A nanobody against a bacterial zinc transporter

An arginine stood out from a helical surface rich in aspartate and glutamate on the target, a bacterial zinc transporter. The binder was a nanobody modelled against that surface. All structures and binding outcomes here were computed, and none was measured.

Target sequence: MTHDHDHSHDHSHDHNYSQDHDHSHTHGTGQAHSHDHTHELTFEQKLEKLFSHWIDHNDSHKDTFYTWAGRAKEAGLDKIAANIEKAGKLSEDVTLQLRDALNKLKG

Starting nanobody: EVQLVESGGGLVQPGRSLTLSCAASGFVSIIDTMGWYRQAPGKQRELVAAILNRSTSYADSVKGRFTISRDNAKNSIYLQMNSLRPEDTALYYCAAQIKRTTDQYWGQGTQVTVSS

In silico complex, binder last:
Amino acid sequence: MTHDHDHSHDHSHDHNYSQDHDHSHTHGTGQAHSHDHTHELTFEQKLEKLFSHWIDHNDSHKDTFYTWAGRAKEAGLDKIAANIEKAGKLSEDVTLQLRDALNKLKG
Amino acid sequence: EVQLVESGGGLVQPGRSLTLSCAASGFVSIIDTMGWYRQAPGKQRELVAAILNRSTSYADSVKGRFTISRDNAKNSIYLQMNSLRPEDTALYYCAAQIKRTTDQYWGQGTQVTVSS
Repeated sequence: MTHDHDHSHDHSHDHNYSQDHDHSHTHGTGQAHSHDHTHELTFEQKLEKLFSHWIDHNDSHKDTFYTWAGRAKEAGLDKIAANIEKAGKLSEDVTLQLRDALNKLKG
Repeated sequence: EVQLVESGGGLVQPGRSLTLSCAASGFVSIIDTMGWYRQAPGKQRELVAAILNRSTSYADSVKGRFTISRDNAKNSIYLQMNSLRPEDTALYYCAAQIKRTTDQYWGQGTQVTVSS
């Protein structure tokens, strides 16, 4: 049962696989990266995958905020519902920024 | 599948206004963000304005002059372009982005030319 947190390590990746070690892959002459491995993602490719994950998760939270703002309003909790609605709107702005950044990266 | 059809481009003098329209059809329920992008000759395509529900975003160069709006009943967005300048000359594309993904659909583009 591994629950991977985001700072996971995937070591980089994918598993592609890679040699997974304790840290030191000393093979190389001490270089911090082995640029000769073809299954490593570039920084831009990693960032593009992050944008994909961020947009997916952020939009899921946004939808949940709006669903529960509606339920709070039905329960008569108008001030609480207003805060949750505002959280939904802020989440929309987050998605707009992430999409703009992604288009700049790909363009 | 989603299809986007833009209209409203044309040739106008500086200082005048135009309104662009983009109608979406097909499986429109999967769209959440829509927007306008433009590409001038020799330049990269750039965001002009985007809208998601009640939130909008604009390029700095068009803030205060352009307004994006959305009519969900018609599955359409609009771009009101006021105080047009020659540097607004470009091919304007409508884009629709799919809920929770980076997938997107593009229209064919409509030309806006601002010239004396």

Numbering runs sequentially along each chain, without an antibody scheme. The binder's CDR1 and CDR3 loops met at that arginine, target Arg99, while CDR2 lay against target Glu92 and Leu96. Each design altered the incumbent, the best binder so far.

The first design combined p.Ala50Phe and p.Gln104Leu. Binder Ala50 in CDR2 had grazed target Leu96, and Gln104 in CDR3 had hydrogen-bonded to target Asn103. With these changes, the complex was predicted to be far less stable. No reliable pose emerged, so crowding by phenylalanine and loss of the glutamine's bond were only possible explanations.

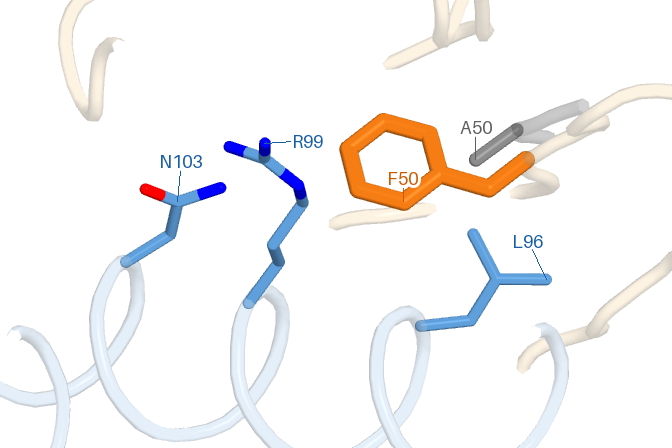
The change p.Ala50Phe, with the old side chain gray, the new one orange, and target Leu96, Arg99 and Asn103 blue. The close-ups each come from a single predicted structure, whose polar contacts are dashed; only those that persist from model to model count as bonds in the text.

Next came p.Asp32Lys in CDR1 and p.Gln97Trp in CDR3. Binder Asp32 had formed salt bridges with target Lys62 and Arg99, despite the like charge of target Asp59 nearby; binder Gln97 had rested against that arginine. Predicted binding suffered greatly, and the binder could not be placed with confidence. Reversing a charge beside basic residues may have caused repulsion.

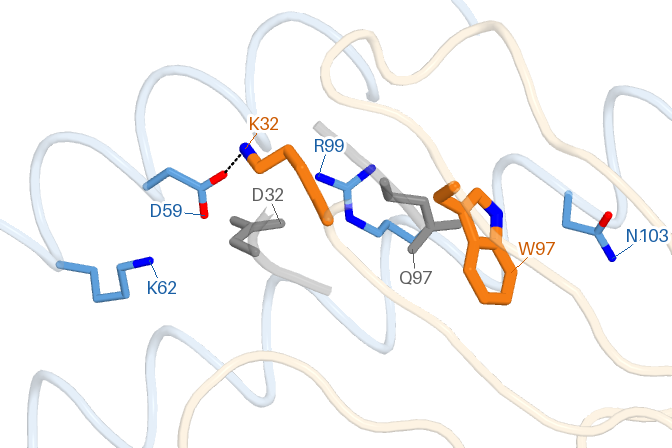
The changes p.Asp32Lys and p.Gln97Trp with target Asp59, Lys62, Arg99 and Asn103.

The third design paired p.Leu52Ile with p.Arg100Phe. Leu52 in CDR2 had touched target Glu92, Thr95 and Leu96, while Arg100 in CDR3 had lain along target Asp56, Asp59 and Ser60, salt-bridging to Asp56. The prediction marked this as a worse binder. Isoleucine kept leucine's partners, but phenylalanine lost Asp56, suggesting that the acidic patch favored a positive charge.

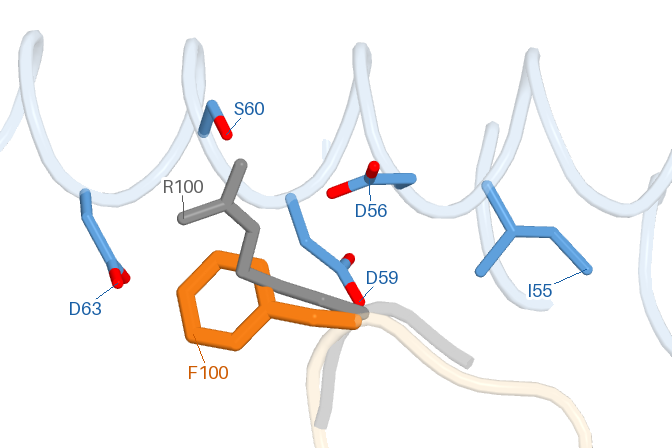
The change p.Arg100Phe with target Asp56, Asp59, Ser60 and Asp63.

The fourth design made p.Arg54Val and p.Thr101Trp. Arg54 in CDR2 had brushed target Tyr66, Glu85, Lys89 and Glu92, and the backbone of Thr101 in CDR3 had hydrogen-bonded to target Arg99. Computed affinity turned out lower. Tryptophan preserved that bond and binder Gln97 gained one to Arg99, but valine reached less of the target and binder Arg100 lost hold of target Asp59. A disturbed CDR3 may have contributed.

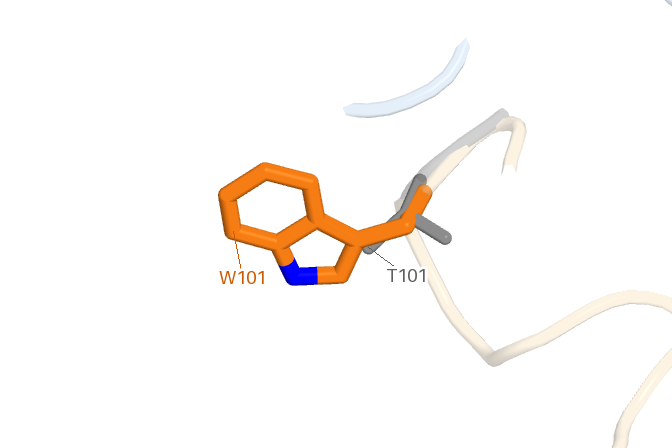
The change p.Thr101Trp, with no target residue near enough to draw.

Both p.Leu52Tyr and p.Ser55Arg fell in CDR2, where Leu52 had lain against target Glu92 and Leu96, and Ser55 had hydrogen-bonded to target Glu92, Asp93 and the Lys89 backbone. Carrying them, the modelled complex appeared far less stable than the incumbent's. It had no dependable pose; perhaps arginine could not fit where the small serine had bonded.

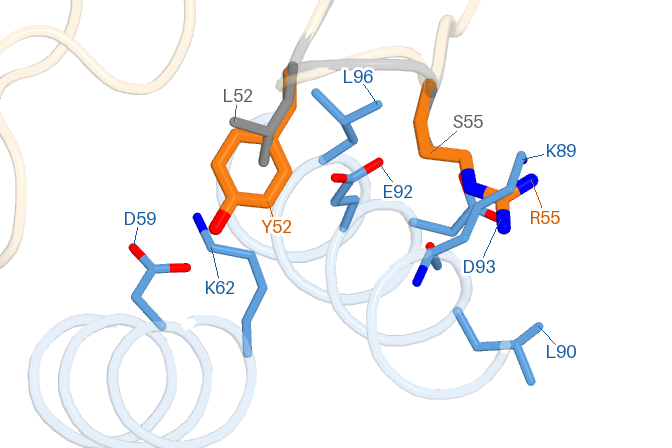
The changes p.Leu52Tyr and p.Ser55Arg laid onto the earlier pose, with target Lys89, Glu92, Asp93 and Leu96.

The sixth design took p.Leu52Tyr with p.Ile51Phe, at a CDR2 residue that had only skimmed target Leu96. Given this pair, the complex was expected to be less stable. Tyrosine hydrogen-bonded to target Asp59 and Lys62, but binder Asp32 lost its bridge to Lys62, and binder Ser55 and Arg100 lost bonds to target Asp93 and Asp59, respectively. The new bonds seemed to come at the expense of existing ones.

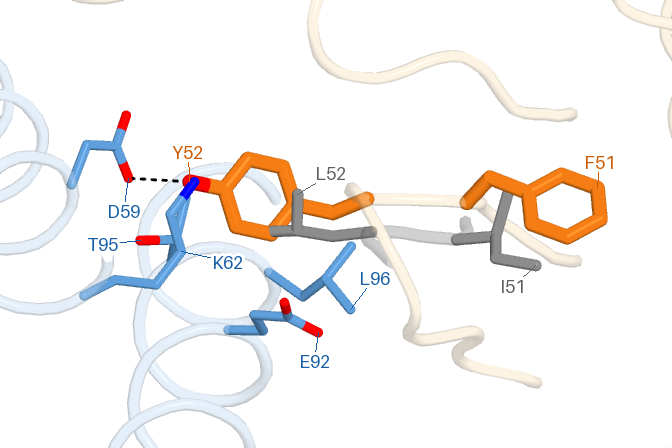
The changes p.Leu52Tyr and p.Ile51Phe with target Asp59, Lys62, Glu92 and Leu96.

The seventh design joined p.Leu52Ile to p.Thr56Ala in CDR2. Both old residues had touched target Leu96, the threonine only faintly. Here, predicted binding suffered. Isoleucine retained leucine's contacts and alanine stayed peripheral, so the contacts did not explain the decline.

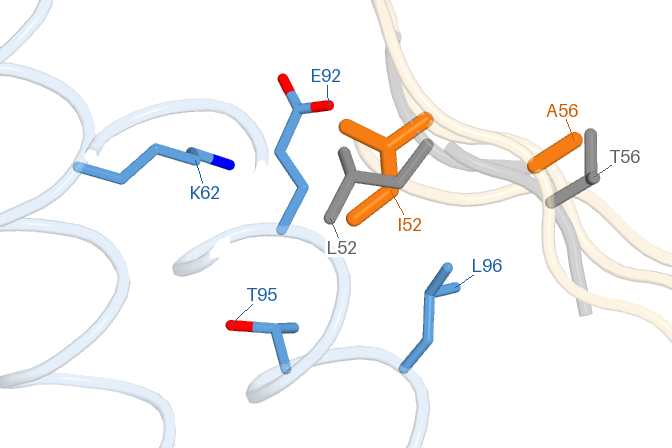
The changes p.Leu52Ile and p.Thr56Ala with target Lys62, Glu92, Thr95 and Leu96.

With p.Leu52Arg and p.Arg54Tyr, the binder exchanged the leucine lying on target Leu96 and the arginine loosely adjoining target Tyr66 and Glu85. The computed verdict was a much worse binder, leaving the starting nanobody as incumbent. No trustworthy pose was available, though a long, charged side chain could have been hard to accommodate in the leucine's place.

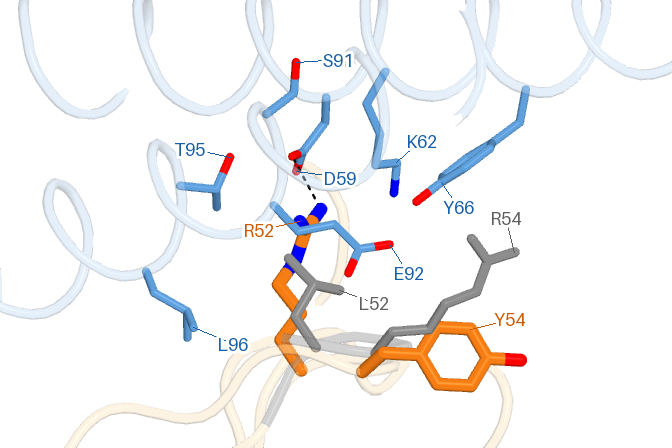
The changes p.Leu52Arg and p.Arg54Tyr with target Lys62, Tyr66, Glu92 and Leu96.

The ninth design made p.Gln97Trp and p.Thr102Ala in CDR3. Gln97 had leaned on target Arg99, and Thr102 on target Ser52 and Leu102. Predicted affinity came out higher, and this became the incumbent. Tryptophan lay against Arg99, alanine made only light contact, and binder framework Tyr37 gained a hydrogen bond to target Asp100, although links to target Lys62 and Asp59 were lost. An aromatic ring can pair well with arginine, but either change could have supplied the gain. Its acceptance here cast suspicion on binder Lys32 in the second design.

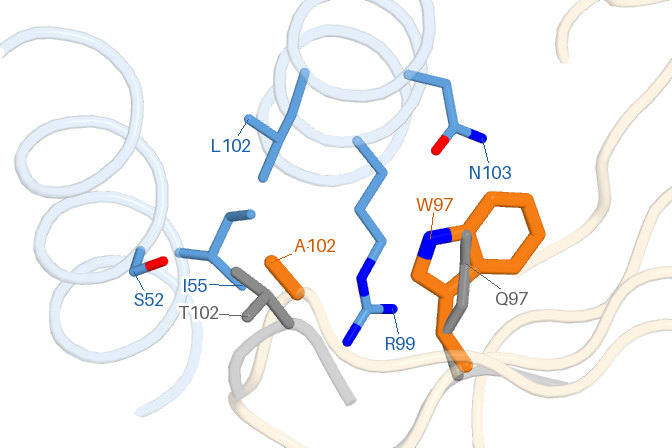
The changes p.Thr102Ala and p.Gln97Trp with target Ser52, Ile55, Arg99 and Leu102.

Onto that background went p.Asp32Asn and p.Thr101Ser. Binder Asp32 had still bridged to target Arg99 while sitting near target Asp59, and binder Thr101 had bonded to Arg99 through its backbone. Carrying both changes, the modelled complex appeared more stable than the incumbent's, and both were kept. Asparagine hydrogen-bonded to Asp59 and Arg99, serine preserved the backbone bond, and binder Arg100 regained its own to Asp59. A neutral amide plausibly relieved repulsion, though its effect was not isolated.

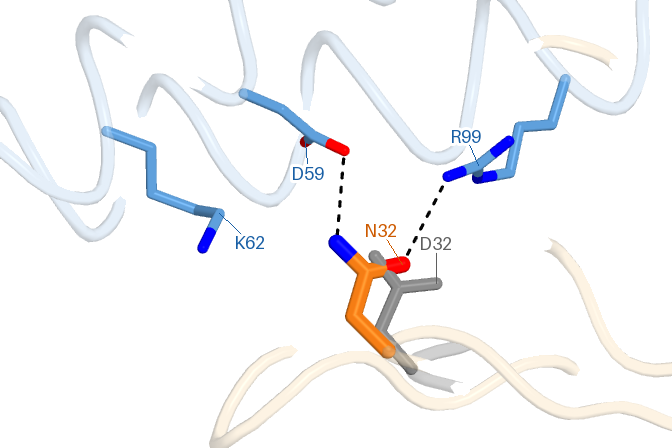
The change p.Asp32Asn with target Asp59, Lys62 and Arg99.

The eleventh design restored starting residues through p.Asn32Asp and p.Ala102Thr. Binder Asn32 had bonded to target Asp59 and Arg99, and binder Ala102 had settled against target Ser52. With these reversions, the complex was predicted to be far less stable. The salt bridge to Arg99 and contact with target Leu102 returned, but so did the like charge beside Asp59, which binder Arg100 released. This fitted the repulsion idea without excluding a cost from threonine.

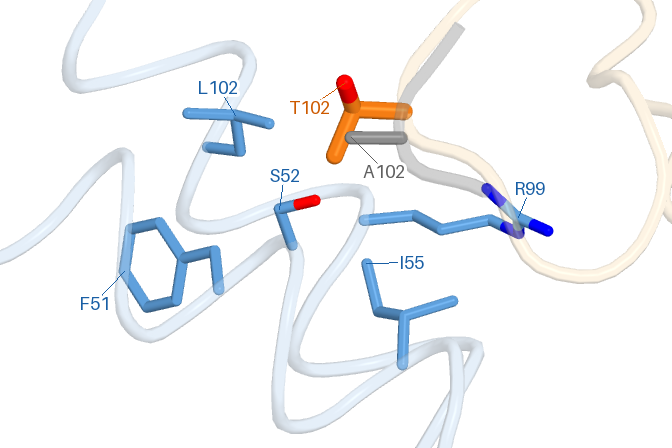
The change p.Ala102Thr with target Phe51, Ser52, Ile55 and Leu102.

The twelfth design brought p.Leu52Ile and p.Ser55Met. Binder Leu52 had by then touched target Lys62 as well as Glu92, Thr95 and Leu96, and binder Ser55 had bonded to target Lys89, Glu92 and Asp93. Computed binding suffered badly. Isoleucine kept only Glu92 and Leu96, while methionine lay on the acidic residues without hydrogen bonds. Covering carboxylates with a side chain that offered no donor was probably costly.

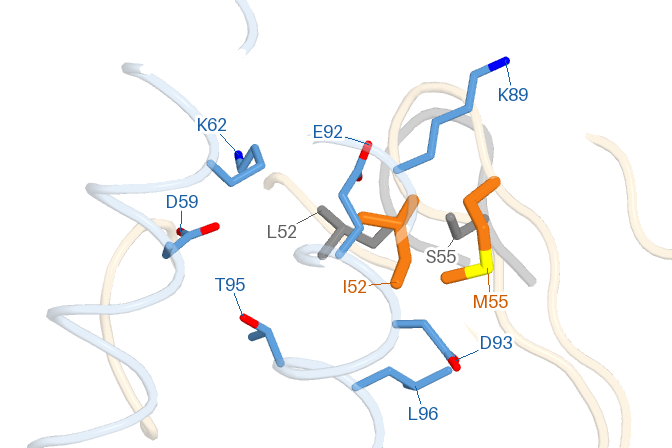
The changes p.Ser55Met and p.Leu52Ile with target Lys89, Glu92, Asp93 and Leu96.

Then p.Ile98Trp and p.Ser101Trp replaced CDR3 residues that had held target Arg99 through their backbones. This was predicted to be a much poorer binder. Those bonds survived and binder Trp101 reached target His11, but hydrogen bonds from binder Tyr37 and Gln104 to target Asp100 and Asn103 disappeared. The added bulk may have shifted the neighboring interface.

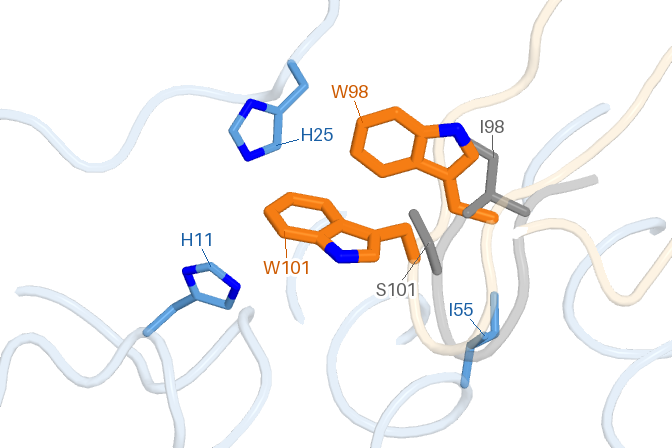
The changes p.Ser101Trp and p.Ile98Trp with target His11, His25 and Ile55.

The fourteenth design combined p.Leu52Gly and p.Asn53Gln in CDR2. Leu52 had spanned target Lys62, Glu92, Thr95 and Leu96, and Asn53 had hydrogen-bonded to Glu92. Modelled affinity turned out higher, making this the incumbent. Glutamine bonded to target Lys62, rested on Tyr66 and held Glu92 through its backbone. Glycine scarcely met the target, but binder Leu47 and Ala50 closed onto Leu96, while some contacts with target Arg99 and Asn103 were lost. A more flexible loop and a longer amide may together have let CDR2 reseat.

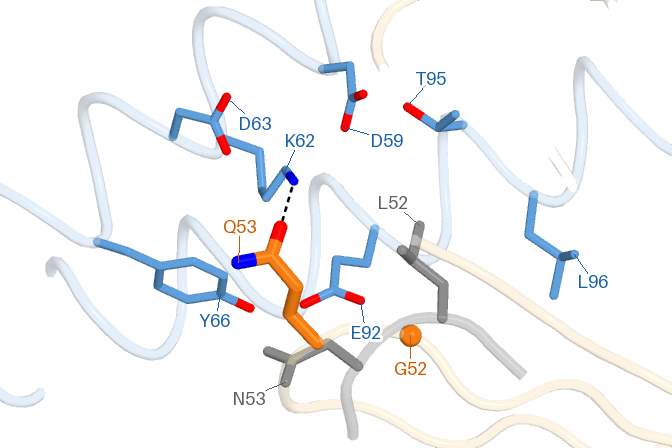
The changes p.Asn53Gln and p.Leu52Gly with target Lys62, Tyr66, Glu92 and Leu96.

Next were p.Asn32Arg and p.Gly52Lys. Binder Asn32 had bonded to target Asp59, and binder Gly52 had just grazed target Glu92. With this pair, the modelled complex appeared much less stable than the incumbent's. Lysine bridged to target Asp93, yet arginine found no lasting partner and binder Thr33 lost its hydrogen bond to target Arg99. Positive charge at binder position 32 again seemed ill-suited to its basic neighbors.

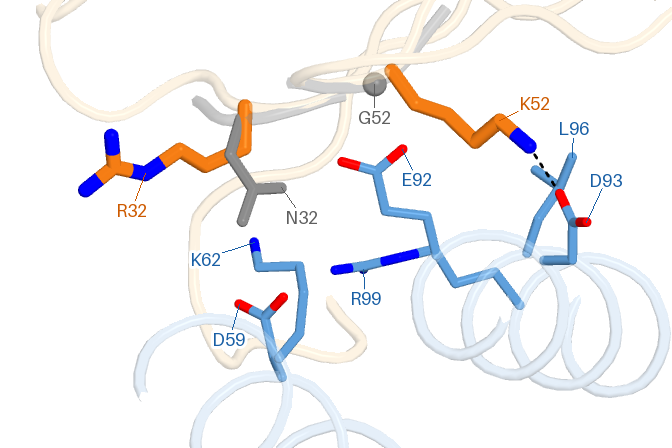
The changes p.Gly52Lys and p.Asn32Arg with target Asp59, Lys62, Asp93 and Arg99.

The sixteenth design paired p.Asn32Arg with p.Ser101Met, replacing the same asparagine and the serine whose backbone had held target Arg99. The resulting complex was expected to be less stable. Methionine kept the backbone bond, but arginine again went unpartnered and binder Thr33 again lost Arg99. The repetition pointed toward binder Arg32, despite a new salt bridge from binder Asp103 to target Lys106.

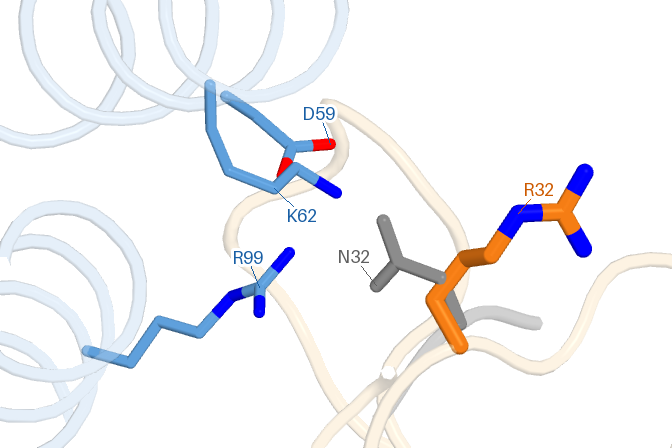
The change p.Asn32Arg with target Asp59, Lys62 and Arg99.

Another design made p.Gln53Tyr and p.Arg100Met. Binder Gln53 had engaged target Lys62, Tyr66 and Glu92, and binder Arg100 had engaged target Asp56, Asp59 and Ser60. Predicted binding fell sharply. The nanobody adopted a different pose, with tyrosine on target Lys89 and Leu90 and methionine on target Thr67. Removing polar anchors from both loops probably undid the earlier alignment.

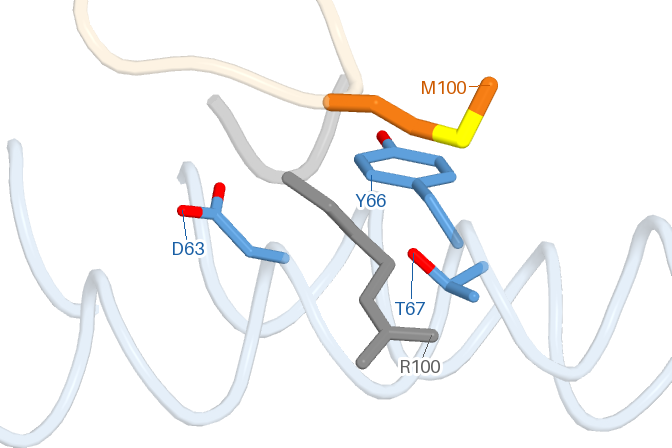
The change p.Arg100Met, with the old binder laid onto the new pose beside target Asp63, Tyr66 and Thr67.

The eighteenth design carried p.Arg100Glu and p.Ser101Ile, where the binder's arginine had bridged to target Asp56 and its serine's backbone had bonded to target Arg99. The prediction was a far worse binder. Both positions kept their backbone bonds, but glutamate faced target Asp56 and Asp63, and binder Asn32 and Gln53 lost their bonds to target Asp59 and Lys62. Charge repulsion was the likeliest cause.

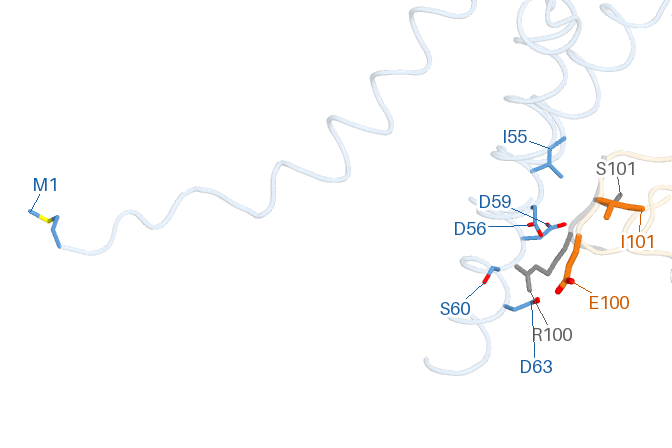
The changes p.Arg100Glu and p.Ser101Ile with target Asp56, Asp59, Ser60 and Asp63.

The best design overall was the fourteenth, predicted to bind far better than the start, with a confidently modelled interface. It carried p.Asp32Asn, p.Leu52Gly, p.Asn53Gln, p.Gln97Trp, p.Thr101Ser and p.Thr102Ala.

Final nanobody: EVQLVESGGGLVQPGRSLTLSCAASGFVSIINTMGWYRQAPGKQRELVAAIGQRSTSYADSVKGRFTISRDNAKNSIYLQMNSLRPEDTALYYCAAWIKRSADQYWGQGTQVTVSS

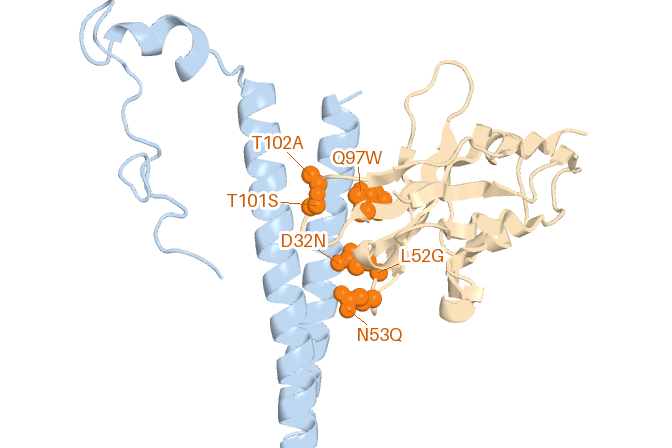
The whole final complex, with the target pale blue, the binder pale orange, and side chains differing from the start as orange spheres.

The predictions favored a binder that surrounded target Arg99 with Trp97, Thr33 and the backbones of residues 98 and 101, and that offered Arg100 to the acidic patch around target Asp56 and Asp59. In CDR2 they favored Gly52 together with Gln53, which reached target Lys62 and Tyr66, while retaining Arg54 for target Glu85 and the small, polar Ser55 for target Glu92. Binder Leu47, Ala50 and Trp97 gave target Leu96 a hydrophobic cover, and binder Tyr37 and Gln104 hydrogen-bonded to target Asn103.

Because changes came in pairs, individual preferences remained inferences. Within that limit, the predictions favored a neutral amide at binder position 32 and small residues at 101 and 102. They disfavored charge at 32, loss of the positive charge at 100, and added bulk at 50, 55, 98 or 101.